# Changing a minibinder against a HEPN domain-containing protein

The target is a HEPN domain-containing protein from Gammaproteobacteria.

Target sequence: MSEYNLEFAEAMAESSALILRSDSLPDEAQRAALYTALVACEVALKYVLSEAGVSVPKTHDLSRLVNLVSNCSIEREISRGVIKRVPASCVRGIKAADEYSDATLGKLLEAEELGASKFPNEIRYGHTLTHFPASVMQRASVRLISWVKTYAPSVQA

Starting minibinder: GRRFRRRFEELVRAVLRDRRDLGVRERERVWYDASMYDFEYRKYGPGSREAREALRSTIAFLSRLASKSRAARELLRFLRREARRLERERRR

Folding the sequences together gives this model.
Amino acid sequence: MSEYNLEFAEAMAESSALILRSDSLPDEAQRAALYTALVACEVALKYVLSEAGVSVPKTHDLSRLVNLVSNCSIEREISRGVIKRVPASCVRGIKAADEYSDATLGKLLEAEELGASKFPNEIRYGHTLTHFPASVMQRASVRLISWVKTYAPSVQA
Amino acid sequence: GRRFRRRFEELVRAVLRDRRDLGVRERERVWYDASMYDFEYRKYGPGSREAREALRSTIAFLSRLASKSRAARELLRFLRREARRLERERRR
């Protein structure tokens, strides 16, 4: 079985949620929850690329992965009974949190890369400003997995 | 620069540790706003509309916290100095 399966991505996203509920060690709990949420995103994005028939790059660069996914195509129902093949670029627009209108998956993953804090090394030793609150990323991972469940069956390169 | 960013991070961390005076949602909002400003600054530059809006939003929220949190007050002072510096640079 491929290491890039959706059940594993879900387990990581759920682990992040469990860590956040504990709240007993704020700094380290935030880092642990962030790490597991980002792993969930990585696995889910690589799963989509694999389903699309794209060669999955050996990278932890989540911004690159989401861009590769957004260049794929998917089938969307545009009106009742009408399905059209469209770019998967909507993956970048997944809203991580309703209370933060600018918290889109694409922006959040790009910010993680540009912050000079590269997943996974910088999370273990990393800086507050290069990361968003883990609760935001955890929700992003859940919403990404939901998106993947909907669109991976039709995804193509 | 690096010196600005190091001090900025120290001040944000002080806010995140202020559990006596600030609730978890307030600390999380400050963290989110600060990191968004850092991102917009790095991607679009300090003079950009995106960075200025993020900075303004961060300052506005901190202003509501300043009366009850010394950490928020110190971070607010720091960011207001930066906002004034950036405004002077725009007028060149």

Nothing here is measured: all structures and effects on binding are a model's predictions.

## Helix 2 and the target's Tyr100 and Pro133

The first candidate, E28K/R29E, scores far below the starting design, which remains the template. On the binder's helix 2, Glu28 hydrogen-bonds to the target's Ser135 and rests against Pro133, while Arg29 lies on the target's Tyr100. With both charges reversed, no reliable pose emerges, and either change could be responsible.

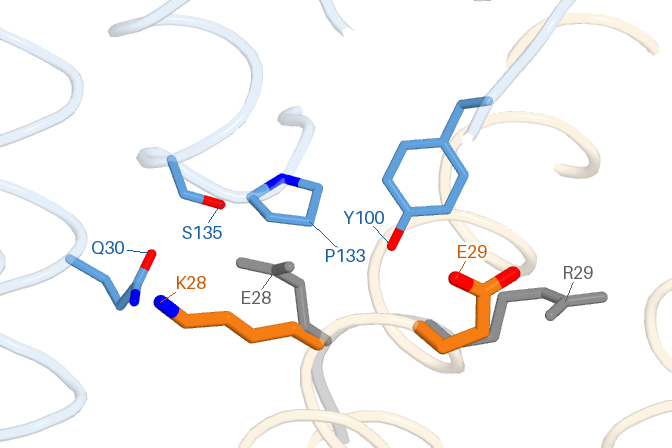
E28K/R29E overlaid on the earlier pose near target Tyr100, Pro133 and Ser135, with old side chains gray, new ones orange and target residues blue. Here and below, any dashes link polar atoms that lie close in one sampled model; some don't hold up in repeat predictions, and the text doesn't count them.

E28D/Y32F scores about level with the template and is not kept. The shorter Asp28 still reaches the target's Ser135. Phe32 gives up tyrosine's hydrogen bonds to target Asp102 and Ala103, but retains the packing on Tyr100, Ala103, Phe132 and Pro133 and adds Val136. The ring may therefore matter more than the hydroxyl.

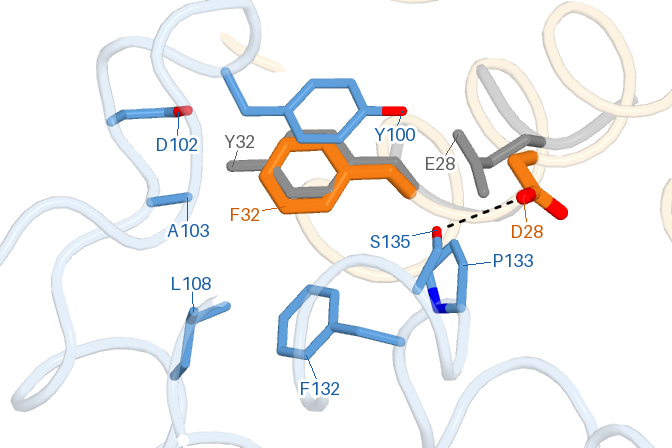
E28D/Y32F with target Tyr100, Asp102, Phe132 and Ser135.

R29N/W31H is predicted to stabilize the complex and becomes the template. Asn29 still lies on the target's Tyr100. His31 covers less surface than tryptophan but preserves the hydrogen bonds to the backbone of target Thr128 and His131, plausibly because it also has a ring NH. The binder's Glu28 gains a salt bridge to target Arg139. Neither change can be credited separately.

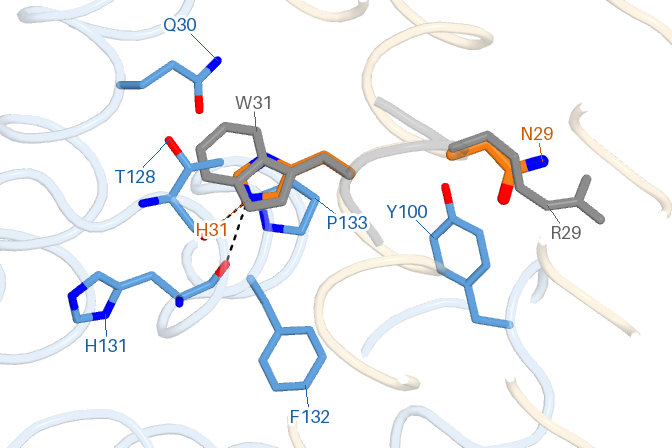
R29N/W31H with target Tyr100, Thr128, His131 and Pro133.

## The target's Lys107 helix and Leu129 loop

R19W/E40D scores far below the template. Arg19, in the binder's loop between helices 1 and 2, starts out against the target's Pro26, whereas tryptophan finds no lasting partner. On helix 2, Asp40 keeps glutamate's salt bridge to target Lys107. So little changes that the contacts do not explain the size of the drop.

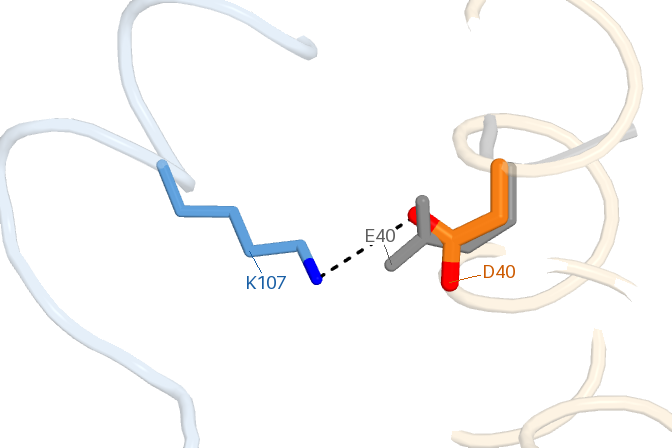
E40D with target Lys107.

F8E/F39R is predicted to destabilize the complex severely. Phe8, on the binder's helix 1, packs against the target's Leu129, and Phe39, on helix 2, covers target Ala111, Leu114 and their neighbors. The candidate cannot be placed with confidence, perhaps because charged side chains are poor partners for these nonpolar surfaces.

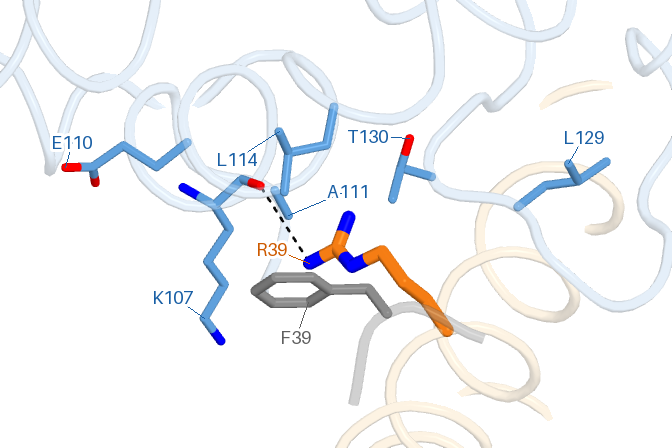
F39R with target Lys107, Glu110, Ala111 and Leu114.

H31F/Y32R also falls far below the template, and its pose is uncertain. Phenylalanine cannot make the side-chain hydrogen bonds that His31 offers the target's backbone. Arginine replaces the ring of Tyr32 with a flexible, charged chain beside target Phe132 and Pro133. Either loss could matter.

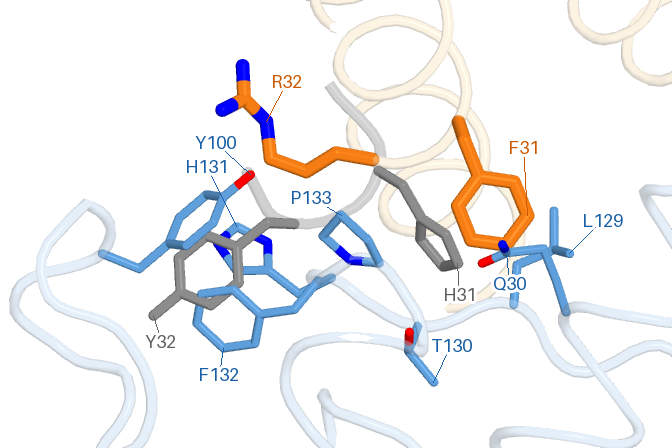
H31F/Y32R with target Tyr100, His131, Phe132 and Pro133.

R13Q/D38Y scores above the template and replaces it. On helix 1, Gln13 keeps arginine's hydrogen bond to the target's Thr128 but drops the one to the Gly126 backbone. On helix 2, Tyr38 packs against target Leu129, as aspartate did. An aromatic ring probably suits that leucine better than a carboxylate does, though the pairing leaves this unproven.

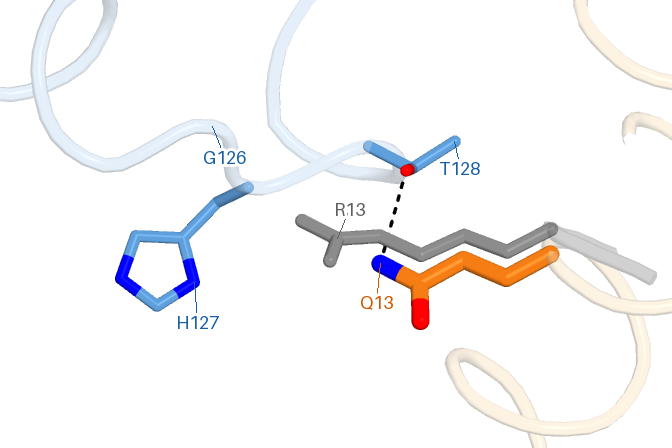
R13Q with target Gly126, His127 and Thr128.

R19K/Y38Q is predicted to destabilize the complex. Arg19 only grazes the target's Pro26 and Asp27, and lysine has no consistent contact. Gln38 merely brushes target Leu129 and Thr130, while the binder's Glu9 loses hydrogen bonds to Thr128 and Leu129. The tyrosine may help both helices sit against this target loop.

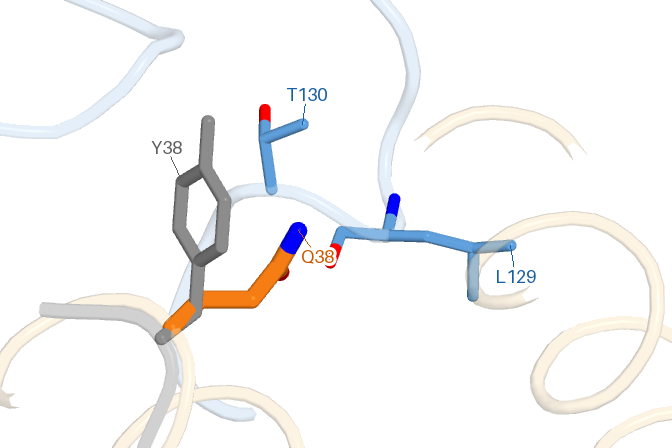
Y38Q with target Leu129 and Thr130.

With E28A/Y38M, the candidate scores far below the template and has no dependable pose. Alanine cannot reproduce the hydrogen bond from Glu28 to the target's Ser135, and methionine, although nonpolar, lacks the flat face that Tyr38 presents to target Leu129. Their contributions cannot be separated.

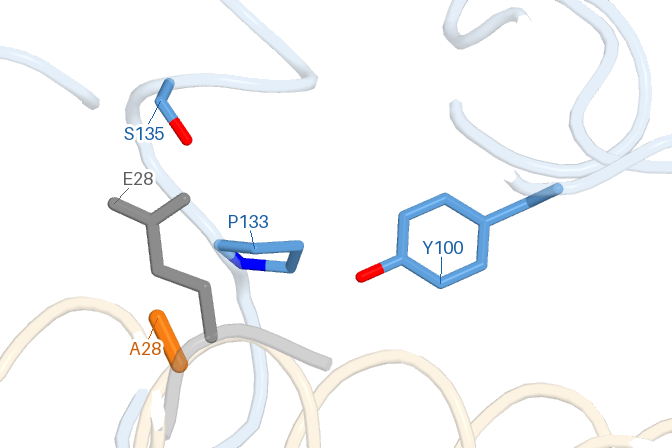
E28A with target Tyr100, Pro133 and Ser135.

H31Q/F39Y scores below the template. Gln31 holds the backbone of the target's His131 but lets go of Thr128. Tyr39 extends phenylalanine's packing to target Lys107 and Glu110, and hydrogen-bonds to the latter. The binder shifts, however: its Phe8 leaves target Leu129 and its Glu9 loses hydrogen bonds to Thr128. New contacts, including some from binder Gln13, apparently fail to compensate.

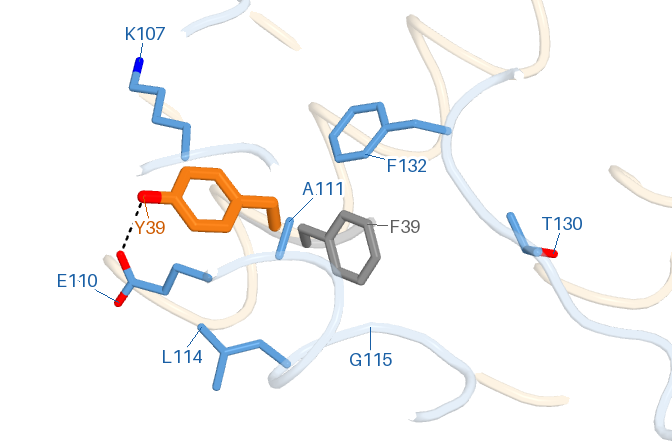
F39Y with target Lys107, Glu110, Ala111 and Leu114.

## Helix 1 and the start of helix 2

For E9A/R19V, the prediction is a strongly destabilized complex. The binder's Glu9 lies along target His127, Thr128 and Leu129, hydrogen-bonding to the backbone of the last two and to the Thr128 side chain. Ala9 touches only Thr130, and Val19 has no regular partner. The binder moves, making new contacts with target Glu122 and Tyr100, while its Phe8, Gln13 and His31 each lose a contact with the Leu129 loop. This suggests that Glu9 anchors the pose.

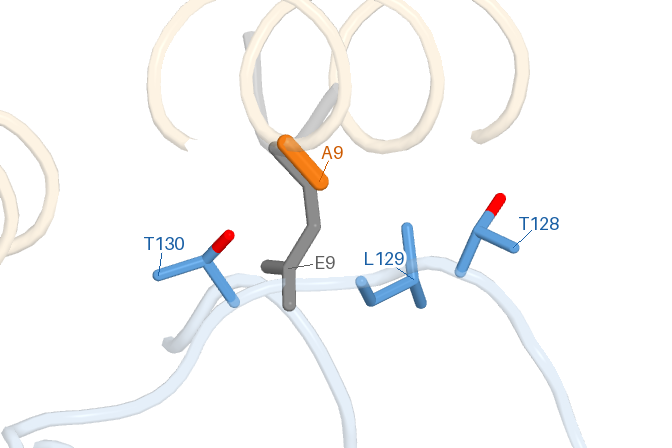
E9A with target Thr128, Leu129 and Thr130, the old binder overlaid on the new pose.

L16K/R25Y scores far below the template. On helix 1, Lys16 skims the target's Thr128, as leucine did. On helix 2, Tyr25 removes a positive charge near target Arg139 but hardly reaches Tyr100. Despite that relief, the pose shifts, and binder Glu9 and Ser35 lose hydrogen bonds to the Leu129 loop. The changed residues' own contacts do not explain the movement.

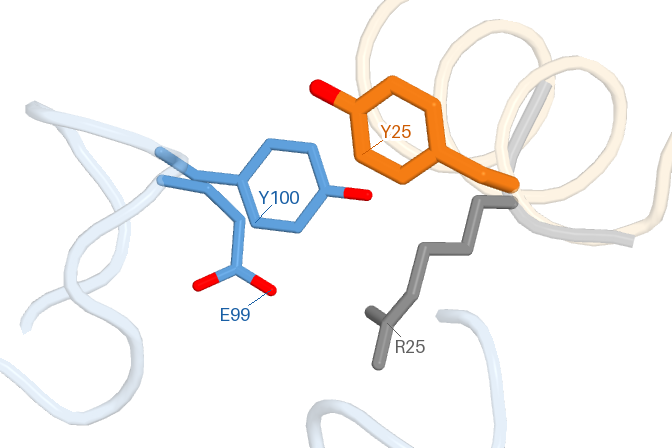
R25Y with target Glu99 and Tyr100.

## Along the face of helix 2

F39Y/K43H is predicted to leave stability about unchanged, so the template stays. Tyr39 again adds the target's Lys107 and Glu110 to its packing on Ala111 and Leu114, this time without the hydrogen bond. His43 just brushes target Glu113, where lysine had no persistent contact. Tyrosine thus seems tolerated at 39, which points to H31Q as the likelier cause of the drop with H31Q/F39Y.

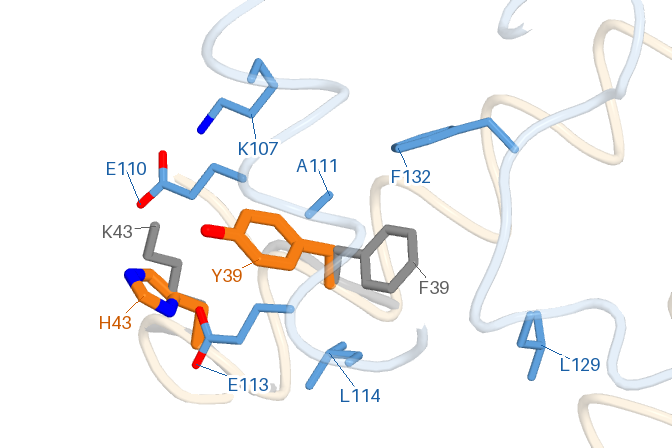
F39Y/K43H with target Lys107, Glu110, Glu113 and Leu114.

F8D/M36W lands far below the template, with no trustworthy pose. Asp8 would put a charge where phenylalanine meets the target's Leu129. The binder's flexible Met36 fits against target Asp102, Lys107 and Phe132, where a rigid tryptophan may be too bulky.

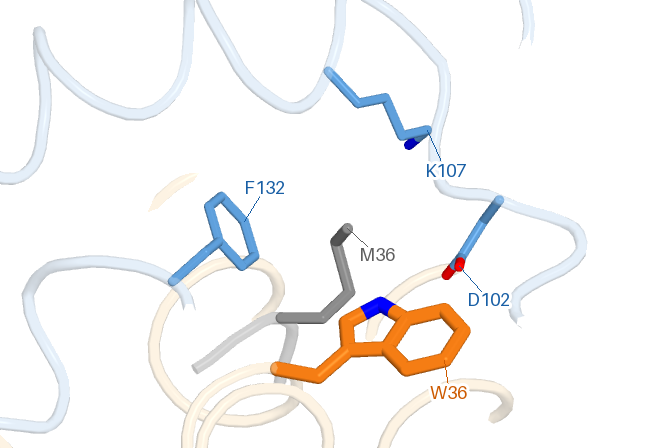
M36W overlaid on the earlier pose, with target Asp102, Lys107 and Phe132.

L16Y/Y32L is predicted to destabilize the complex greatly. Tyr16 gains packing and a hydrogen bond with the target's Gln30. Leu32 still meets target Tyr100, Phe132 and Pro133 but loses Asp102, Ala103 and Val136, and binder Glu9 loses its bond to the Leu129 backbone. Since phenylalanine was tolerated at 32, leucine may simply fill too little of this site.

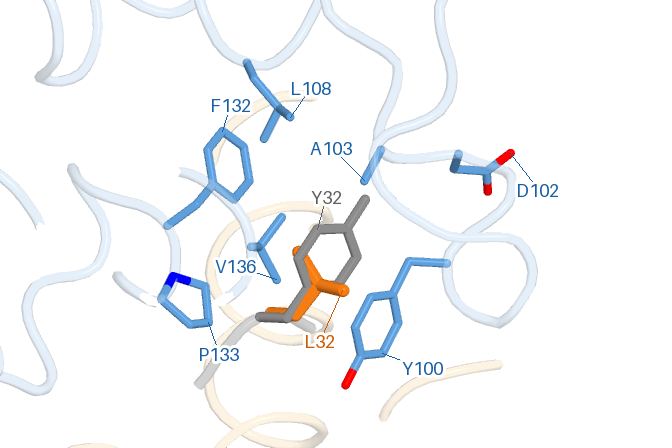
Y32L with target Tyr100, Asp102, Ala103, Phe132 and Val136.

F8L/Y32T scores far below the template, and its placement is unresolved. Leu8 stays nonpolar but offers the target's Leu129 less surface than phenylalanine. Thr32 is probably too short to span the site between target Tyr100 and Phe132, and its hydroxyl is unlikely to stand in for the ring.

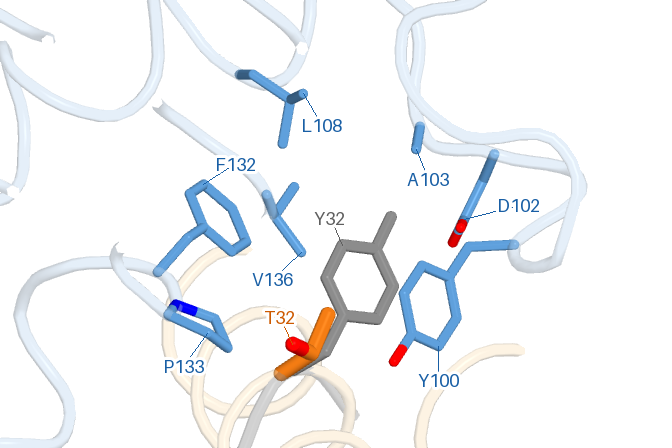
Y32T overlaid on the earlier pose, with target Tyr100, Asp102, Phe132 and Pro133.

## The resulting interface

The best design carries R13Q/R29N/W31H/D38Y. It scores far above the starting design, and its interface is predicted with confidence.

Final sequence: GRRFRRRFEELVQAVLRDRRDLGVRERENVHYDASMYYFEYRKYGPGSREAREALRSTIAFLSRLASKSRAARELLRFLRREARRLERERRR

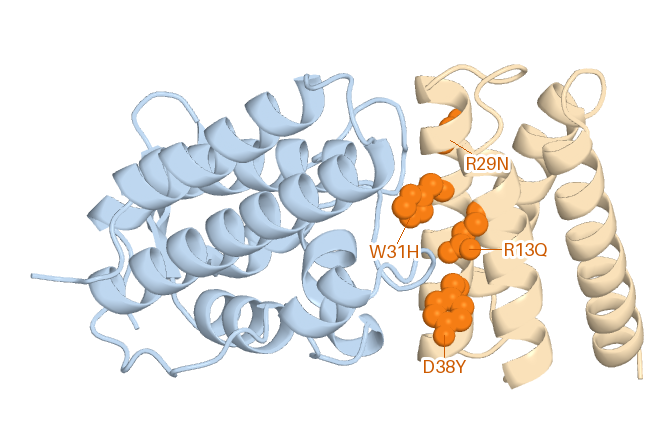
The whole final complex, with the target pale blue, the binder pale orange and side chains that differ from the start as orange spheres.

Because the changes came in pairs, each single-position preference is an inference. The predictions favor a binder that holds the target's Thr128 to His131 loop from both helices. Binder Glu9, His31 and Ser35 hydrogen-bond to its backbone, and Gln13 to Thr128, so these positions call for polar side chains of suitable reach. Aromatic rings at binder positions 8 and 38 suit the target's Leu129.

Binder position 32 favors tyrosine or phenylalanine against target Tyr100, Phe132 and Pro133, and position 39 accepts the same rings against Ala111 and Leu114. An acid at 28 suits target Ser135, and Asn29 sits on Tyr100. The binder's flexible Met36 and acidic Glu40 complete the interface around target Lys107.

The predictions argue against charges at binder positions 8, 32 and 39, nonaromatic residues at 32, and alanine at 9 or 28. Every candidate replacing Arg19 also scores lower, though its faint contacts do not show why. Above all, they disfavor gaining peripheral contacts at the cost of the hold on the target's Leu129 loop.